Substitutions in a nanobody against a DUF2750 domain-containing protein

The target, a DUF2750 domain-containing protein from Planctobacterium marinum: MDKNIQDLLNQPAEQRYNYLINQVKQHQQIWILADDVGAVMFNSEQEDCIGIWPDEAMAQLWCTDDWDHCKPMPITIDKWLKDWIPGLEEDEVSILVMPDSNDEGVVVEPWELAERLK

The starting nanobody (both chains are numbered sequentially, without antibody numbering): QVQLQESGGGLVQAGGSLRLSCTVSGRIDDDSALGWFRQAAGKGREFVAAMAVDSGSTYHTDSVKGRFTISKDSAKNTMYLQMNSLKPEDTAVYYCAHLDDEYYGFRFESGINWGQGTQVTVSS

Structure prediction before any mutation:
Amino acid sequence: MDKNIQDLLNQPAEQRYNYLINQVKQHQQIWILADDVGAVMFNSEQEDCIGIWPDEAMAQLWCTDDWDHCKPMPITIDKWLKDWIPGLEEDEVSILVMPDSNDEGVVVEPWELAERLK
Amino acid sequence: QVQLQESGGGLVQAGGSLRLSCTVSGRIDDDSALGWFRQAAGKGREFVAAMAVDSGSTYHTDSVKGRFTISKDSAKNTMYLQMNSLKPEDTAVYYCAHLDDEYYGFRFESGINWGQGTQVTVSS
């Protein structure tokens, strides 16, 4: 698995996005990072984002260095679609999908992600 | 459905202290959070402080850190904001807030249940 994770993170961002969609549909949950105030925000090029991951192990990789105070948190797909997607849209927060070691990944609007998840 | 009622606002001179109360009624789940926001005239609401219901962990925005303290008395179902070393810049309507999902949190305002607000005025 650790070698498979490295291979996955070397894939282009769009392929990681497709992988995430398939994993989220299969496991019926999405992982985010949280701290004492709530979901951790990534601000890149003046765009407010939250990060999402397909499983705990992937999210845990980001809980180092500057992020060592964070922890992975699972959100069911039902709660994500019912509560999180509408909230993120209202708050104008984008979603950063499975960022790589350079903090790069597909950035999508909440409604775009919701359409892919159904 | 959670209902929130603030009290304790008023007029106070700069350097003074004031304690706000928020009486909470209705069901409060362990994974929820309580907080305080404020809104100065002609401006948007800004986050002041928050507390996780289950753990009791607290967070205060930098501009009030060390001067304001959020706390809770579970026996009275009441949350407090102790405000010390008040400045004219603290003048605002203060709102008690409740959020059903502490992990979504107070960084964003959607999903927050609001009280009616209580006016705090700090004169120089």

Every structure here is computed, and every binding outcome is inferred from those structures rather than measured.

Design 1. In the binder's CDR3 loop, Tyr103 rests against target Met73 and forms a backbone hydrogen bond with target Ala39. Can Tyr103Arg be regarded as beneficial for predicted binding?

Result: No, it is predicted to be detrimental. No reliable pose emerges. A flexible, charged side chain probably suits the nonpolar Met73 less well than a ring does.

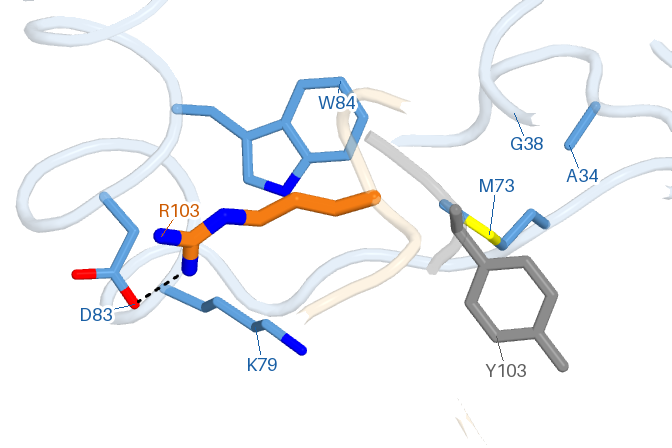
Tyr103Arg near target Met73, Lys79 and Trp84, with the old side chain gray, the new one orange and target residues blue. Each close-up shows one of several predicted models, with close polar atoms joined by dashes; the text counts only contacts that most of the models share.

Design 2. Binder Tyr104, also in CDR3, lies against target Trp84, Gly87 and Leu88, and hydrogen-bonds to Asp91 and the backbone of the latter two. In the model, does Tyr104Trp tighten or loosen the complex?

Result: It loosens the modelled complex. The binder's placement becomes uncertain, perhaps because the double ring is too bulky for this site on the target's helix.

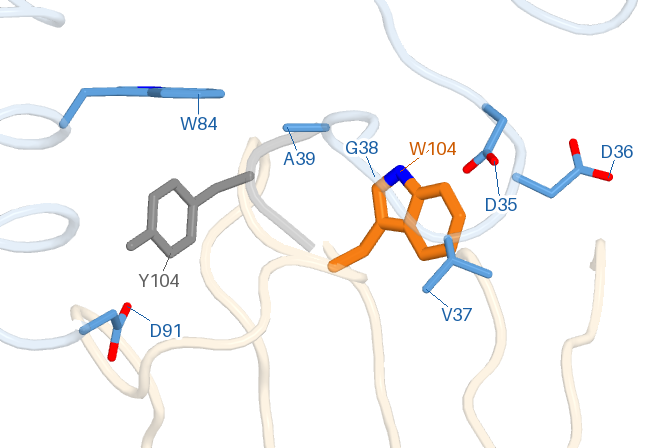
Tyr104Trp laid onto the earlier pose, near target Ala39, Trp84 and Asp91.

Design 3. Binder Glu102, in CDR3, only grazes target Val37 and Gly38. Would you expect Glu102Lys to push predicted affinity up or down?

Result: Up, in the prediction, and this becomes the running best. Lysine makes the same marginal contact, so contacts do not explain the gain. Reversing the charge may ease repulsion from an acidic target surface that includes Asp35 and Asp36.

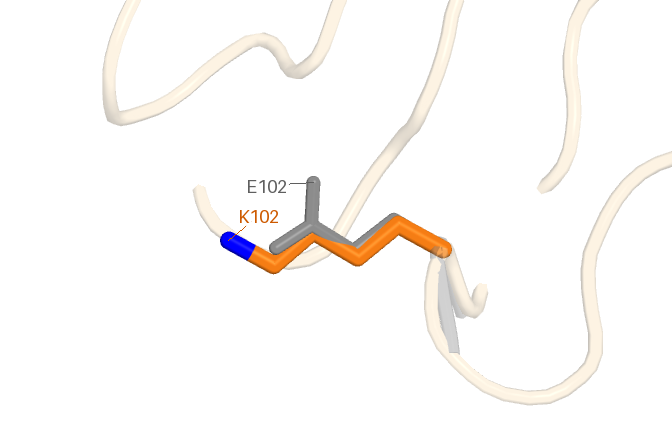
Glu102Lys, with no target residue close enough to be drawn.

Design 4. Binder Tyr59, in CDR2, leans on Val37 in a target loop. Is Tyr59Asp beneficial for modelled engagement of the target?

Result: No, it is predicted to be strongly detrimental. The model cannot settle on a pose. Aspartate likely leaves the valine uncovered while bringing negative charge toward an acidic loop.

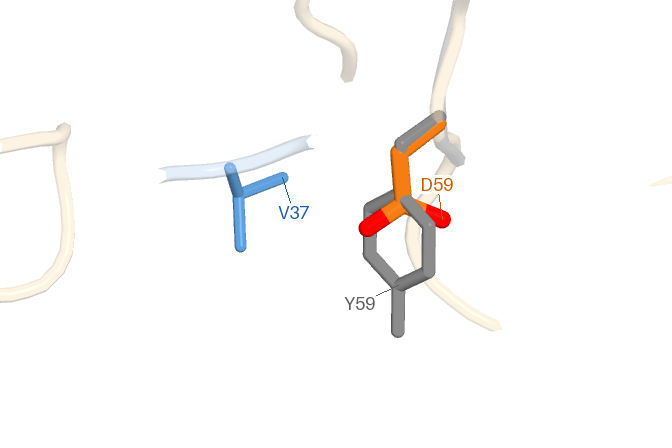
Tyr59Asp beside target Val37.

Design 5. Binder Tyr104 still holds its ring against target Trp84, Gly87 and Leu88. Does Tyr104Leu tighten or loosen the computed complex?

Result: It loosens the computed complex greatly, leaving no dependable pose. Leucine is hydrophobic, but it probably cannot reproduce the fit of a flat ring against the helix.

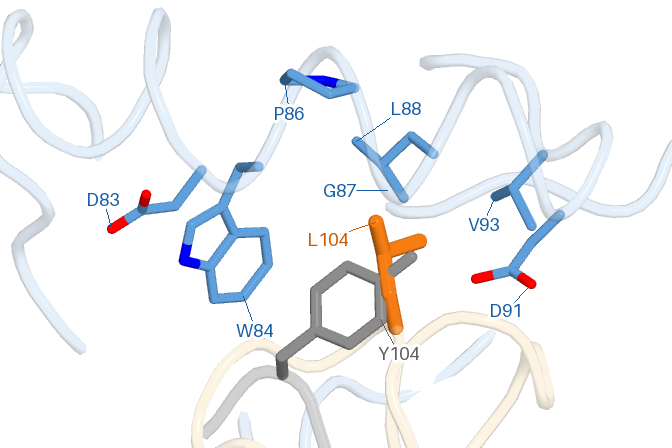
Tyr104Leu laid onto the earlier pose, near target Trp84, Gly87, Leu88 and Asp91.

Design 6. Binder Tyr103 touches target Met73 and pairs with the Ala39 backbone. Which way does Tyr103Ile move predicted affinity?

Result: Up, according to the model, and it joins Lys102 in the running best. Isoleucine keeps both contacts and also reaches target Trp84. Its branched, nonpolar side chain appears to fit the space between Met73 and Trp84 better.

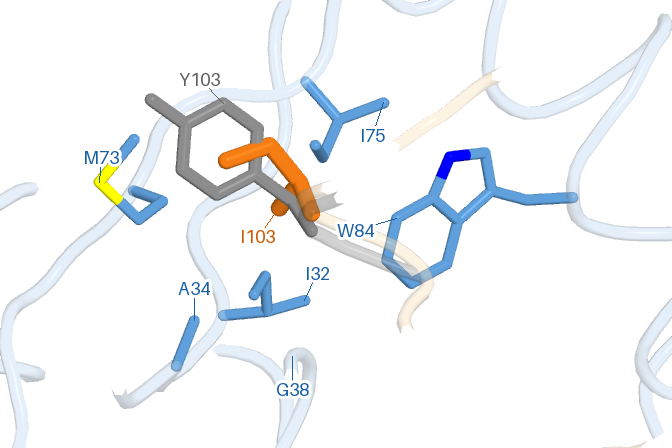
Tyr103Ile among target Ile32, Met73, Ile75 and Trp84.

Design 7. Binder Glu109, in CDR3, just brushes target Asp91. Can Glu109Tyr be counted as beneficial for predicted binding?

Result: No, it is predicted to be highly detrimental, and the pose is unresolved. So faint a contact does not explain the loss. Glutamate may instead help maintain the shape of CDR3.

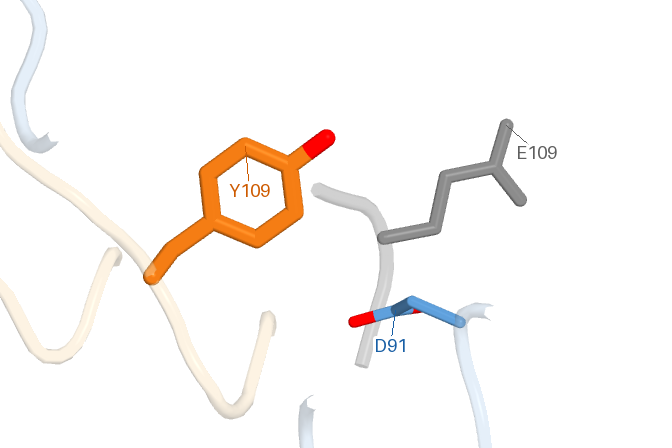
Glu109Tyr laid onto the earlier pose, beside target Asp91.

Design 8. Binder Phe106, in CDR3, forms a backbone-to-backbone hydrogen bond with target Val37. In the model, does Phe106Ser tighten or loosen the complex?

Result: It loosens the modelled complex sharply, and no trustworthy pose remains. Serine could make the same backbone bond, so the phenyl ring may matter for bracing the binder's loop.

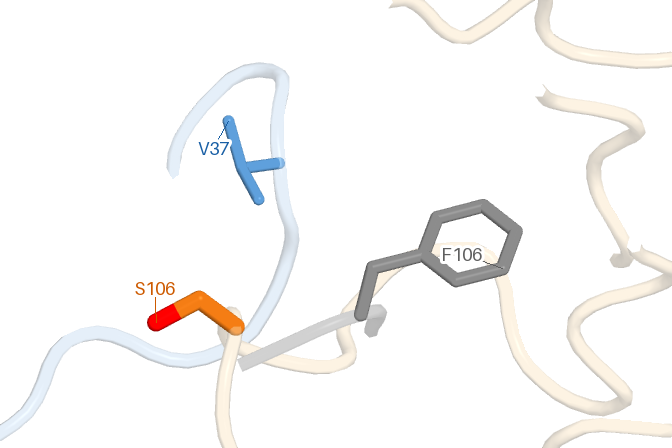
Phe106Ser laid onto the earlier pose, beside target Val37.

Design 9. Binder Phe106 retains its backbone link to target Val37. Does Phe106His send predicted affinity up or down?

Result: Far down, in the prediction, with the binder's position in doubt. Taken with serine, this suggests that a smaller, more polar ring cannot supply the hydrophobic bulk needed here.

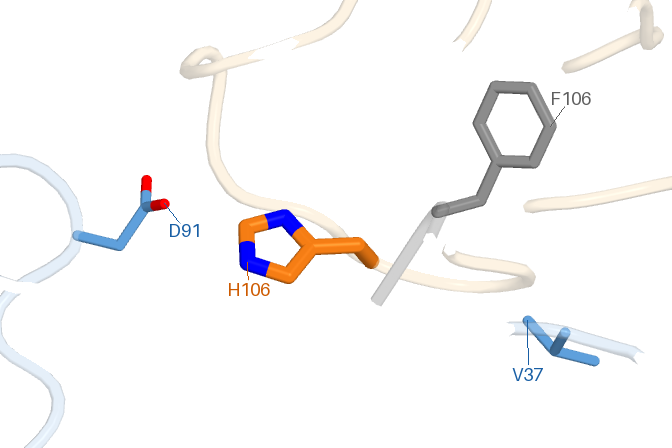
Phe106His laid onto the earlier pose, near target Val37 and Asp91.

Design 10. Binder Ser110, in CDR3, sits against target Glu90 and hydrogen-bonds to Asp91 and the Gly87 backbone. Is Ser110Tyr beneficial for modelled engagement?

Result: No, it is predicted to be severely detrimental. The model finds no convincing arrangement. Tyrosine keeps a hydroxyl but carries it much farther out, on a ring that probably crowds the helix.

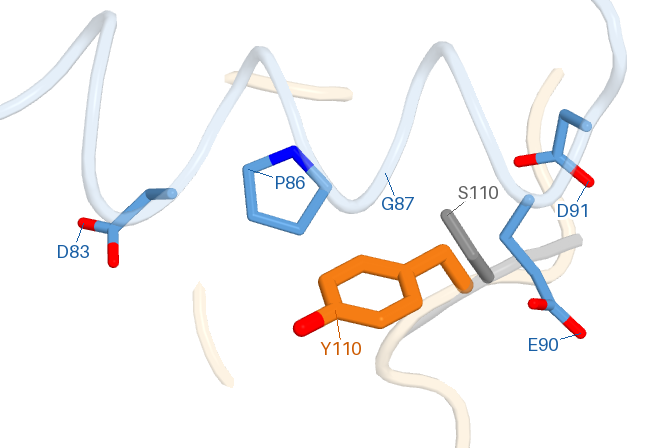
Ser110Tyr near target Gly87, Glu90 and Asp91.

Design 11. Binder Ile103 contacts target Met73 and Trp84 and bonds to the Ala39 backbone. Does Ile103Val tighten or loosen the computed complex?

Result: It loosens the computed complex markedly, and the pose becomes unreliable. Valine is only one carbon smaller, yet it may be too short to fill a space that isoleucine and tyrosine can reach.

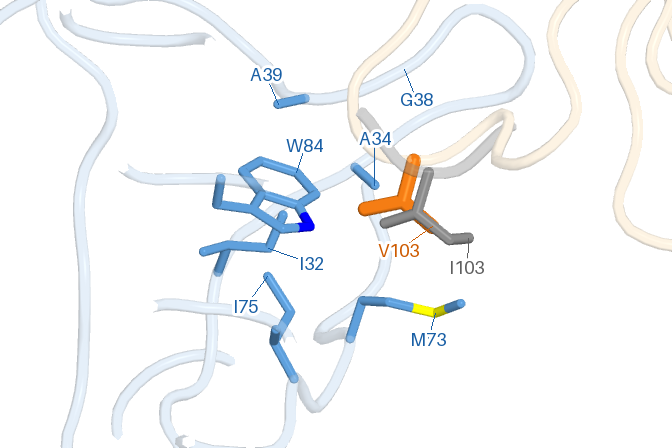
Ile103Val among target Ala39, Met73, Ile75 and Trp84.

Design 12. Besides its contacts along the target's helix from Trp84 to Asp91, binder Tyr104 now has a backbone hydrogen bond with target Ala39. In your view, does Tyr104His raise or lower predicted affinity?

Result: It lowers predicted affinity a great deal, with no well-defined pose. Histidine is flat, but probably too small and polar to cover target Trp84 and Leu88.

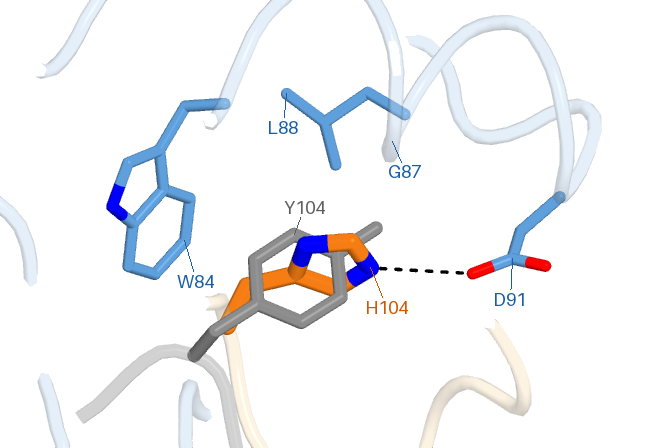
Tyr104His near target Trp84, Gly87, Leu88 and Asp91.

Design 13. Binder Asp101, in CDR3, forms a salt bridge with target Lys79 and a hydrogen bond with Trp84. Can Asp101Pro be regarded as beneficial for predicted binding?

Result: No, it is predicted to be very detrimental. The binder cannot be placed with confidence. Proline's side chain can make neither interaction, and its ring may also distort the loop.

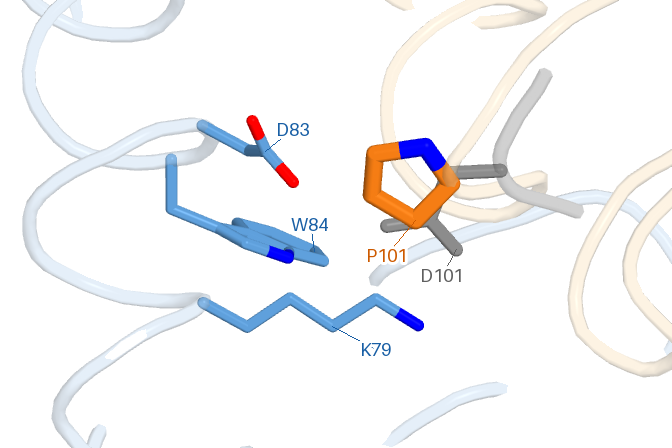
Asp101Pro near target Lys79, Asp83 and Trp84.

Design 14. Binder Leu99, at the base of CDR3, has no consistent contact with the target. In the model, does Leu99Val tighten or loosen the complex?

Result: It tightens the modelled complex and is carried into the running best. Valine makes no lasting target contact either, but binder Phe108 gains one with target Ala39. The effect is probably indirect, through how the loop is seated.

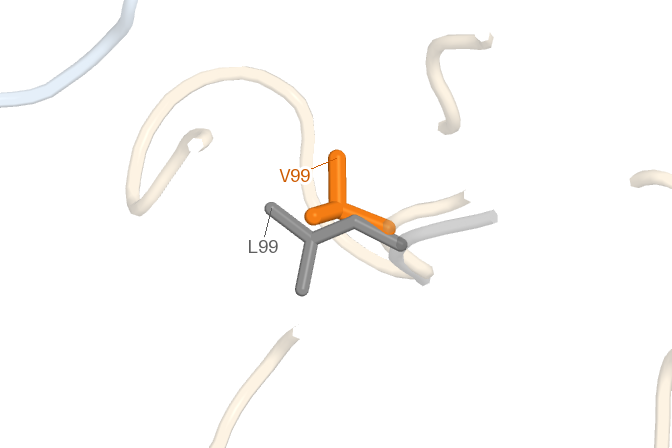
Leu99Val, with no target residue near enough to be drawn.

Design 15. Binder Tyr104 lies on target Trp84, Gly87 and Leu88, with hydrogen bonds to Asp91 and the backbones of Ala39, Gly87 and Leu88. Would you expect Tyr104Phe to push predicted affinity up or down?

Result: Neither direction, it seems; the prediction is about the same, and the running best keeps tyrosine. Phenylalanine preserves the ring contacts and the Ala39 backbone bond but loses the other hydrogen bonds. Since tryptophan, leucine and histidine all fare worse, the six-membered aromatic ring appears to matter more than the hydroxyl.

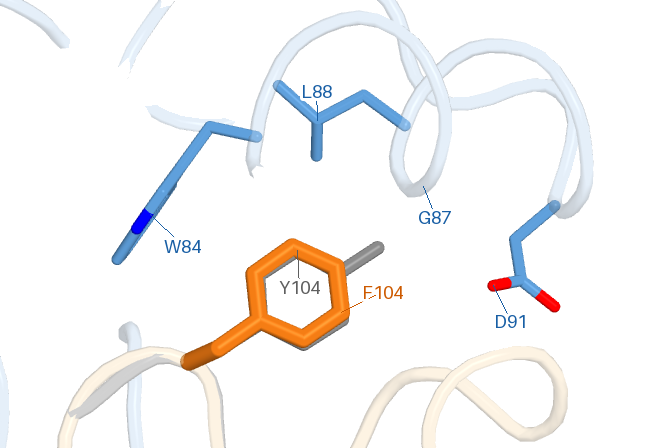
Tyr104Phe near target Trp84, Gly87, Leu88 and Asp91.

Design 16. Binder Ser110 still touches target Glu90 and hydrogen-bonds to Gly87 and Asp91. Is Ser110Arg beneficial for modelled engagement?

Result: No, it is predicted to be strongly detrimental, with no credible pose. Despite the neighbouring acids, arginine fares badly, as tyrosine does, which suggests there is little room here.

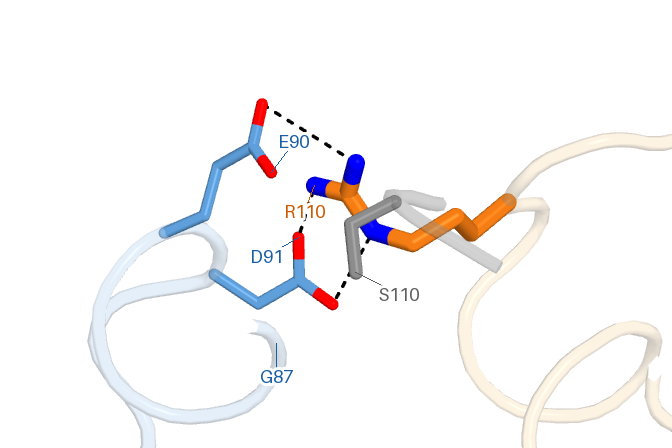
Ser110Arg near target Gly87, Glu90 and Asp91.

The best design overall is design 14, combining Leu99Val, Glu102Lys and Tyr103Ile. It has a confidently modelled interface and is predicted to bind far better than the start.

Its sequence: QVQLQESGGGLVQAGGSLRLSCTVSGRIDDDSALGWFRQAAGKGREFVAAMAVDSGSTYHTDSVKGRFTISKDSAKNTMYLQMNSLKPEDTAVYYCAHVDDKIYGFRFESGINWGQGTQVTVSS

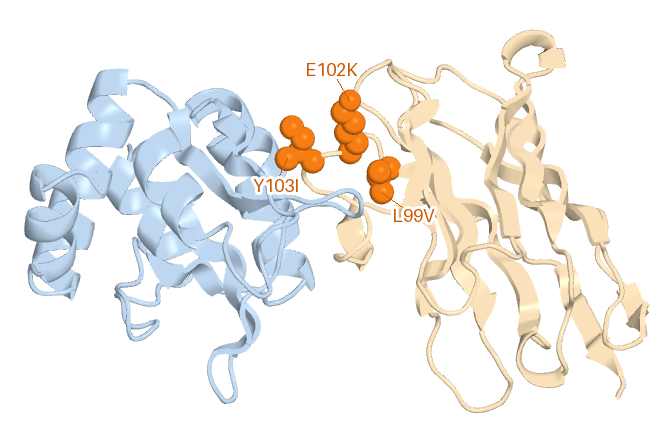
The final complex, with the target pale blue, the binder pale orange and side chains that differ from the start as orange spheres.

The predictions favor a binder whose CDR3 spans the target's loop from Asp35 to Met41 and its helix from Trp84 to Asp91. They favor isoleucine at binder position 103, against target Met73 and Trp84, and tyrosine or phenylalanine at 104, against the helix. They also favor keeping Asp101 for target Lys79, the small Ser110 for target Gly87 and Asp91, and Tyr59 over target Val37. Binder Arg107 forms a salt bridge with target Asp35, and binder Phe108 covers target Met41, Ile50 and Val93, though neither is tested by substitution.

Where side chains make little direct contact, the predictions favor Val99, Lys102, Phe106 and Glu109 in the binder. They argue against aspartate at 59, proline at 101, arginine or valine at 103, tryptophan, leucine or histidine at 104, smaller polar residues at 106, tyrosine at 109 and bulky residues at 110.